The surface that this antibody Fv covered on its target, a bacterial nucleotidyltransferase, centered on a helix near the N-terminus, flanked by loops and a C-terminal strand. Every structure and every change in binding described here was computed, and none was checked by experiment.

Target sequence: MIHAGNNMTELTESKLVEITERLVHALHPKQVVLFGSHAWGQPHKDSDADLLVIVEKEGEPGYRLAQQAYRALYGVRYPCDVIVHTAEEVERAKQVKTSLLRRIVEQGRVLYG

Starting Fv: VH: QVQLVQSGAEVKKPGSSVKVSCKASGGTLNEYGIGWVRQAPGQGLEWMGVIFRTVRYTDYPQRFQGRVTITADESTATAYMELRSLRSDDTAVYYCARIDFLPEGGSVPLYWGQGTLVTVSS VL: DIQMTQSPSSLSASVGDRVTITCRASDMDDNDLNWYQHKPGEAPKLLIYSASTLQTGVPSRFSGSGSGTDFTLTINNLQPEDFATYYCQQGDPTPWSFGGGTKVEIK

Folding the sequences together gives this model.
Amino acid sequence: MIHAGNNMTELTESKLVEITERLVHALHPKQVVLFGSHAWGQPHKDSDADLLVIVEKEGEPGYRLAQQAYRALYGVRYPCDVIVHTAEEVERAKQVKTSLLRRIVEQGRVLYG
Amino acid sequence: QVQLVQSGAEVKKPGSSVKVSCKASGGTLNEYGIGWVRQAPGQGLEWMGVIFRTVRYTDYPQRFQGRVTITADESTATAYMELRSLRSDDTAVYYCARIDFLPEGGSVPLYWGQGTLVTVSS
Amino acid sequence: DIQMTQSPSSLSASVGDRVTITCRASDMDDNDLNWYQHKPGEAPKLLIYSASTLQTGVPSRFSGSGSGTDFTLTINNLQPEDFATYYCQQGDPTPWSFGGGTKVEIK
Repeated sequence: MIHAGNNMTELTESKLVEITERLVHALHPKQVVLFGSHAWGQPHKDSDADLLVIVEKEGEPGYRLAQQAYRALYGVRYPCDVIVHTAEEVERAKQVKTSLLRRIVEQGRVLYG
Repeated sequence: QVQLVQSGAEVKKPGSSVKVSCKASGGTLNEYGIGWVRQAPGQGLEWMGVIFRTVRYTDYPQRFQGRVTITADESTATAYMELRSLRSDDTAVYYCARIDFLPEGGSVPLYWGQGTLVTVSS
Repeated sequence: DIQMTQSPSSLSASVGDRVTITCRASDMDDNDLNWYQHKPGEAPKLLIYSASTLQTGVPSRFSGSGSGTDFTLTINNLQPEDFATYYCQQGDPTPWSFGGGTKVEIK
């Protein structure tokens, strides 16, 4: 992620729509969830948009899904940090009170799904 | 190849409503936004609003808030724009457009319908 | 809502001329700016997106530049088919808006 020149971009609702649509088109996920400072904290101008993409099927290795997610976001004019997990992985993680995935599902903002 | 085909011309009385349809014939609407633009005689292009159905997002310019409703039906690949409480200055050609997200960024109305003339007169 | 101020509203030019059209946004939402050509009886045609990226199939005599709130469309070596009305359009945030248009007429 690079902040060139005087380009100052706010994370607007329409930017979230663009991010979400690109991820949905590329991965056909069950859900997309915004987390981190933009969902439960105090964002600043350098804060990434933190996104969880929950997919239904396990046919591809996790690294390939992550590559697809970042490829889909190429050209988005906002810094994004994306993690991809299966629905099964998320359900297992919810059994652990301190897990990040549980916090995301419970306190994150659902953008799709 | 995507084609957007709009419903035919309409003549309406002031105070009534119009609902223009826009059908994608060669693609789908469920992965794209649909926008509506109009042009009154002698005037420039004017956005009326946009829908991104997959993420349940709509937005309208302030001047159309409360008068316009944009919807989409995935089963028929058809979007609709309804404009209520028609006035004579709503006489215009109404266009639908499919919104694509291009690789270098941004969202663009890339594919356009043929336009629908709506005439509002007493 | 972001307002787009486009100038001039019209201009007269001859084939072969270089013409320049400007667009100013009321806010600091730069580089998500598109340029369209619009001819009577036709749907608008995308020329430039993301301020400077040429759409596929558009002649290289068209170019776009600018950032921040100030943007320019340039047409070099104006051709007979280029007599049309041109619009800028900001693409982020919603709701989107067009500039007032610039009509390019034959001198």

Numbering runs sequentially along each chain, with HC and LC marking the antibody's heavy and light chains. At the start, HC CDR2 lay against target Val17 and Glu21, HC CDR3 reached from target Glu18 and Arg22 to the Arg77 loop, and LC CDR3 met target Ser14.

The first variant combined HC Gly105Ala/LC Asp92Asn. The glycine had grazed target Glu18, Arg22 and Gly75, and the aspartate had hydrogen-bonded to target Ser14. Modelled in complex with the target, this variant was seemingly a much weaker binder than the starting design, which was kept. No reliable pose emerged, so contacts could not explain the loss.

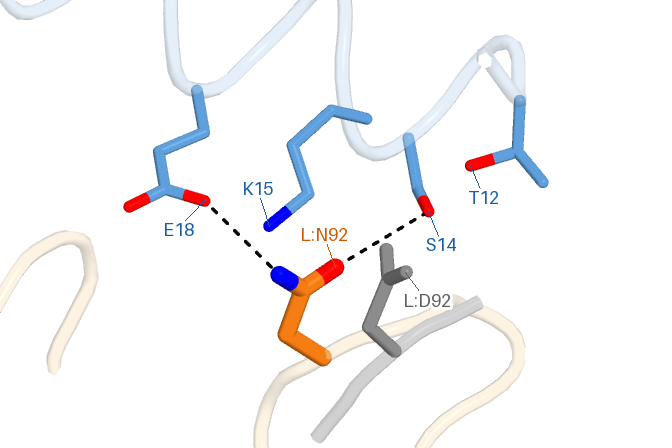
LC Asp92Asn is shown with target Thr12, Ser14, Lys15 and Glu18, with the old side chain gray, the new one orange and target residues blue. Each close-up shows one of several predicted models, with close polar atoms joined by dashes; the text counts only contacts that most of the models share.

In HC Tyr32Arg/HC Leu102Phe, the CDR1 tyrosine had only brushed target Glu21 and His25, while the CDR3 leucine had made a backbone hydrogen bond to target Arg22. The pair was evaluated for its effect on binding, and the prediction was favorable, making this the best design so far. The arginine rested against target His25, the phenylalanine kept the backbone bond, and HC Pro103 gained a main-chain hydrogen bond with target Gly75. Either fuller contact with the histidine or a better-seated CDR3 could have helped.

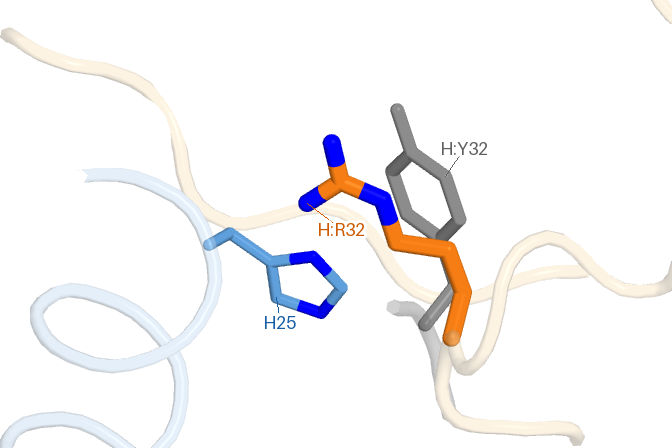
HC Tyr32Arg is shown with target His25.

HC Tyr57Leu/LC Asn31Glu replaced a CDR2 tyrosine lying on target Val17 and a CDR1 asparagine at the fringe of target Arg77. In the model, it behaved as a severely compromised binder relative to the best design so far and was dropped. It could not be placed on the target with confidence, leaving the cause open.

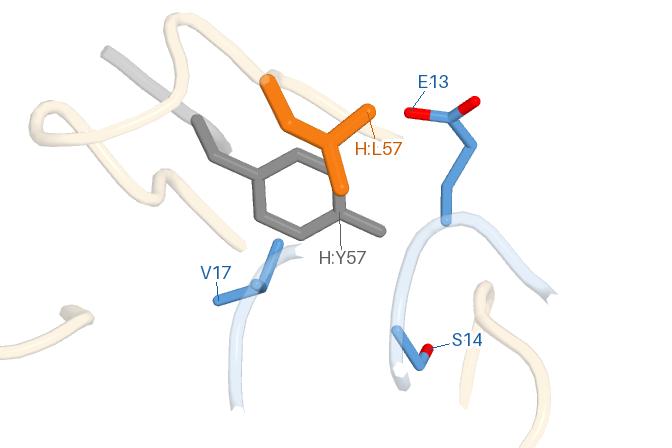
HC Tyr57Leu is shown with target Glu13, Ser14 and Val17.

HC Phe102Pro/LC Thr94Tyr altered both CDR3 loops. The phenylalanine had bonded through its backbone to target Arg22, and the threonine had met target Ser14 through packing and a backbone hydrogen bond. The modelled variant appeared to be a much stronger binder, and both replacements were carried forward. Proline preserved the bond to target Arg22, and tyrosine lay against target Ser14. Proline may have stiffened its loop in a useful shape, or the aromatic ring may have offered more surface, but the effects were not separated.

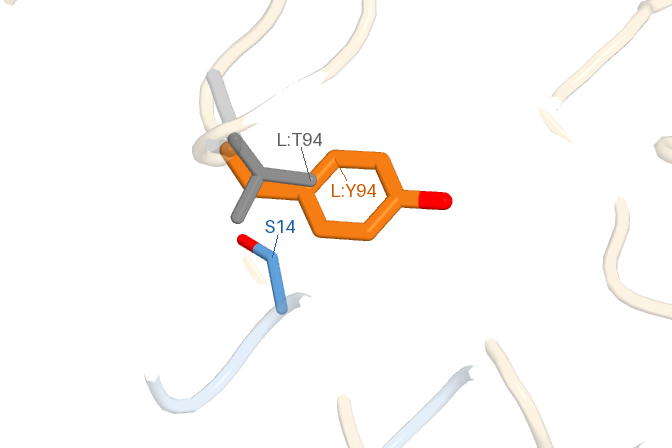
LC Thr94Tyr is shown with target Ser14.

HC Arg32Lys exchanged an arginine that by now both packed against and hydrogen-bonded to target His25. The computed effect on binding was neutral, so arginine stayed. Lysine only skimmed target Glu21, but neighboring HC Glu31 gained a hydrogen bond to target His25, which perhaps compensated.

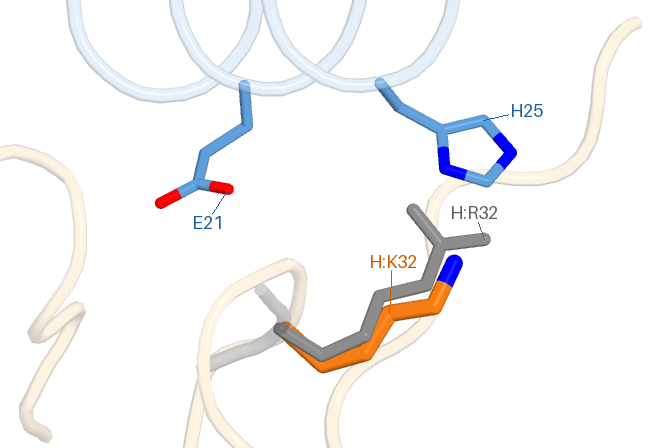
HC Arg32Lys is shown with target Glu21 and His25.

LC Asp92Tyr removed a CDR3 carboxylate that had a hydrogen bond to target Ser14 and a salt bridge with target Lys15. The variant behaved as an improved binder in the prediction and became the best design so far. Tyrosine spread across target Met8, Ser14 and Lys15 and hydrogen-bonded to target Thr12. Elsewhere, HC Gly106 gained a backbone hydrogen bond to target Arg22, and LC Asp30 a salt bridge with target Arg77. Broad packing at the start of the helix probably outweighed the lost charge pair.

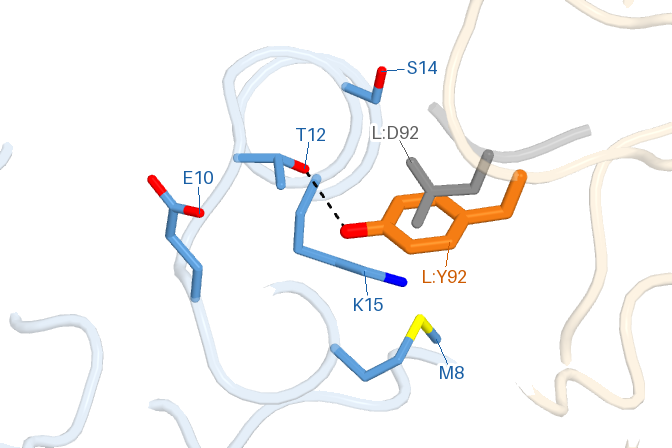
LC Asp92Tyr is shown with target Met8, Glu10, Thr12, Ser14 and Lys15.

HC Glu31Leu/HC Tyr57Ile changed residues that had leaned on target His25 and Val17, respectively. In the modelled complex it was seemingly a far weaker binder, and it was set aside. Leucine found no lasting contact, and isoleucine scarcely reached target Val17. Both aliphatic side chains apparently fitted less well, although neither could be blamed alone.

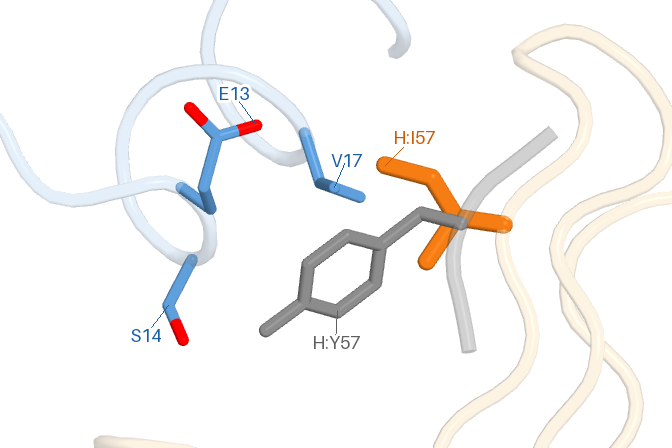
HC Tyr57Ile is shown with target Glu13, Ser14 and Val17.

HC Val108Leu/LC Tyr94Thr enlarged a CDR3 valine with no persistent target contact and restored threonine where tyrosine had packed against target Ser14 and made a backbone bond to it. The predicted effect was unfavorable, and neither replacement was kept. Leucine likewise made no stable contact, while threonine retained the backbone bond and traded the packing for another hydrogen bond to target Ser14. This suggested that the ring was worth more than the polar contact, though an indirect effect of the leucine remained possible.

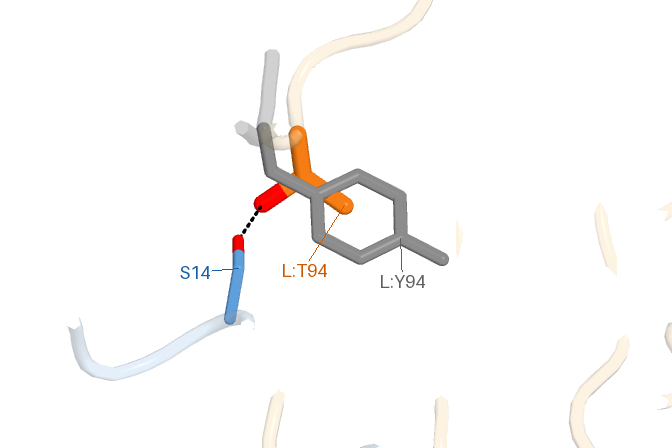
LC Tyr94Thr is shown with target Ser14.

HC Phe52Tyr/HC Thr54Leu altered CDR2, where phenylalanine had covered target Val17 and Glu21 and threonine had touched target Tyr112. Modelled with the target, the variant seemed no different as a binder and was not adopted. Both new residues kept those partners, suggesting room for modestly larger side chains, although LC Tyr94 lost its packing against target Ser14.

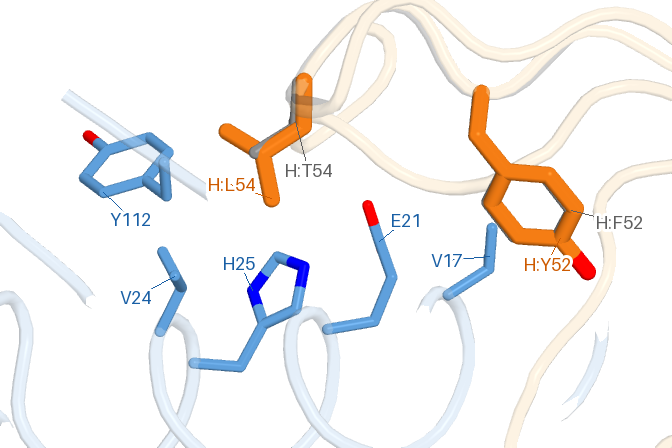
HC Phe52Tyr/HC Thr54Leu is shown with target Val17, Glu21, Val24, His25 and Tyr112.

HC Gly105Asp put a charge in CDR3 where glycine had lightly touched target Arg22 and Gly75. The computed verdict was strongly unfavorable, so glycine stayed. Aspartate formed salt bridges with target Lys15 and Arg77, packed against target Val76 and Arg77, and hydrogen-bonded to the latter's backbone. HC Asn30 and LC Asp32 also gained polar contacts. However, the new carboxylate sat near target Glu18, and the bond between HC Pro103 and target Gly75 disappeared. Charge repulsion and the loss of glycine's backbone freedom plausibly cost more than the added contacts returned.

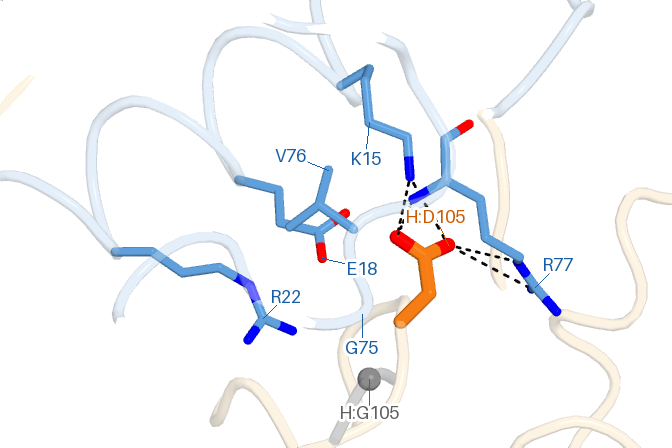
HC Gly105Asp is shown with target Lys15, Glu18, Arg22, Gly75, Val76 and Arg77.

HC Val55Ser replaced a CDR2 valine resting on target Val17 and Thr20. It was predicted to behave like the best design so far, which was retained. Serine still touched target Val17 and added backbone and side-chain hydrogen bonds to target Glu21, while LC Ser50 gained a hydrogen bond to target Arg77. The polar gains may have balanced the reduced packing.

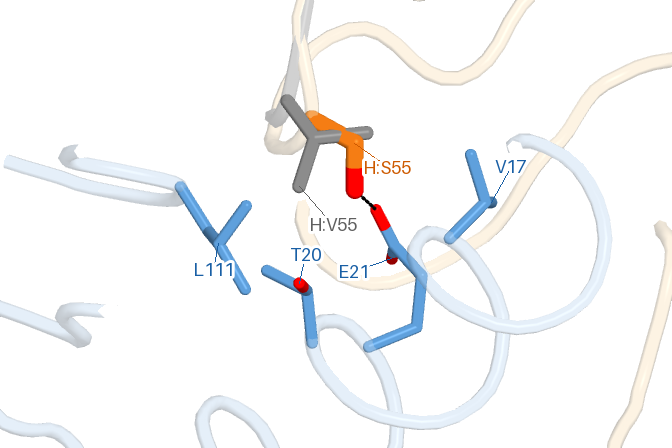
HC Val55Ser is shown with target Val17, Thr20, Glu21 and Leu111.

HC Glu104Asp shortened a CDR3 residue that had only glancing contact with target Gly75. The modelled variant appeared to bind about equally well, and glutamate was kept. Aspartate merely brushed target Tyr74 and Gly75, so probably neither acid contributed much.

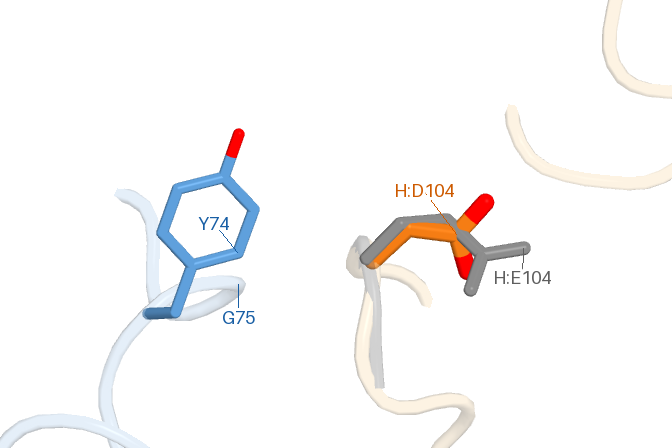
HC Glu104Asp is shown with target Tyr74 and Gly75.

HC Phe52Tyr/LC Asn31Leu changed the ring over target Val17 and Glu21 and the asparagine bordering target Arg77. The predicted effect was neutral, and neither replacement was taken forward. Tyrosine packed as phenylalanine had, and leucine remained marginal to target Arg77, consistent with a largely unchanged interface.

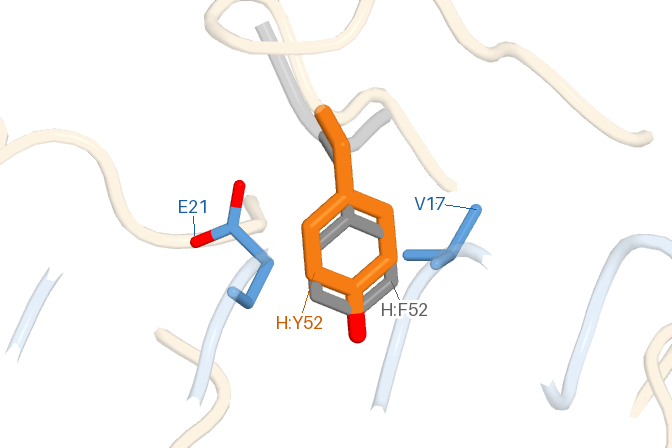
HC Phe52Tyr is shown with target Val17 and Glu21.

HC Phe52Ile/LC Asp32Glu replaced the same ring over target Val17 and Glu21, along with a CDR1 aspartate that had grazed target Arg77. In the model, the variant behaved as a greatly compromised binder and was discarded. Isoleucine packed only against target Glu21, and glutamate still hardly reached target Arg77. HC Gly106 gained a backbone bond to target Glu18, but HC Phe101 lost its packing there, HC Pro103 its bond to target Gly75, and LC Asp30 its salt bridge. Removing the ring may have unsettled the wider interface, though the LC replacement could have contributed.

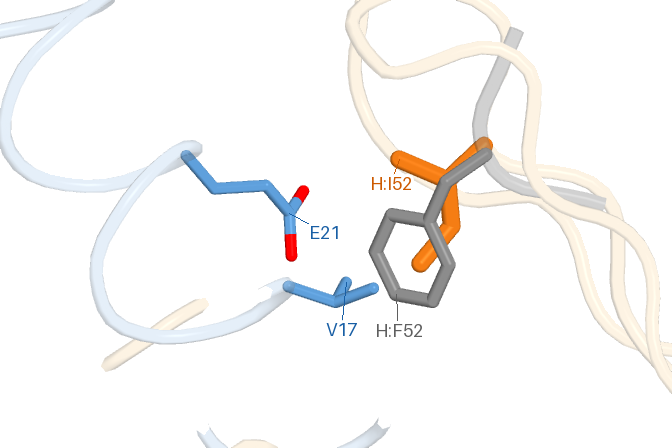
HC Phe52Ile is shown with target Val17 and Glu21.

The best design overall carried HC Tyr32Arg/HC Leu102Pro/LC Asp92Tyr/LC Thr94Tyr. It was predicted to bind far better than the starting Fv, with a confidently modelled interface.

Final Fv: VH: QVQLVQSGAEVKKPGSSVKVSCKASGGTLNERGIGWVRQAPGQGLEWMGVIFRTVRYTDYPQRFQGRVTITADESTATAYMELRSLRSDDTAVYYCARIDFPPEGGSVPLYWGQGTLVTVSS VL: DIQMTQSPSSLSASVGDRVTITCRASDMDDNDLNWYQHKPGEAPKLLIYSASTLQTGVPSRFSGSGSGTDFTLTINNLQPEDFATYYCQQGYPYPWSFGGGTKVEIK

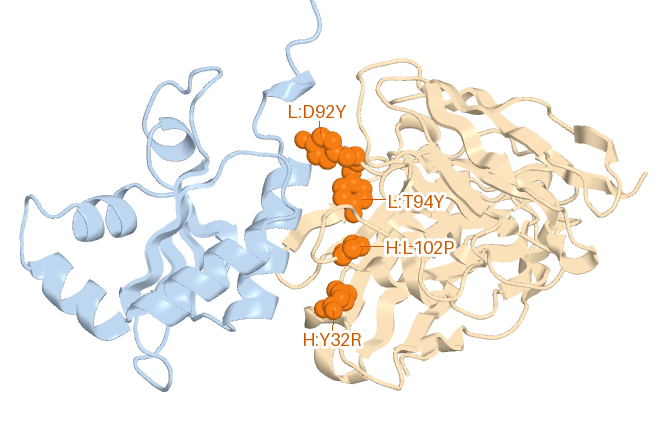
The whole final complex is shown with the target pale blue, the binder pale orange and side chains that differ from the start as orange spheres.

Taken together, the predictions favored aromatic packing along the target helix: LC Tyr92 and Tyr94 around target Ser14, HC Tyr57 and either phenylalanine or tyrosine at HC 52 over target Val17, and HC Phe101, which was never varied, across target Glu18, Glu21 and Arg22. Only LC Tyr92 had its benefit isolated. They also favored arginine or lysine at HC 32, toward the target His25 end of the helix, and an HC CDR3 containing Pro102 and Gly105 that made backbone bonds to target Arg22 and Gly75. HC 54, 55 and 104 tolerated the replacements tried. The predictions argued against aspartate at HC 105 and, on the evidence of paired replacements only, against alanine there or aliphatic side chains at HC 31, 52 and 57. Extra hydrogen bonds and salt bridges did not reliably improve predicted binding when packing or an existing backbone bond was given up for them.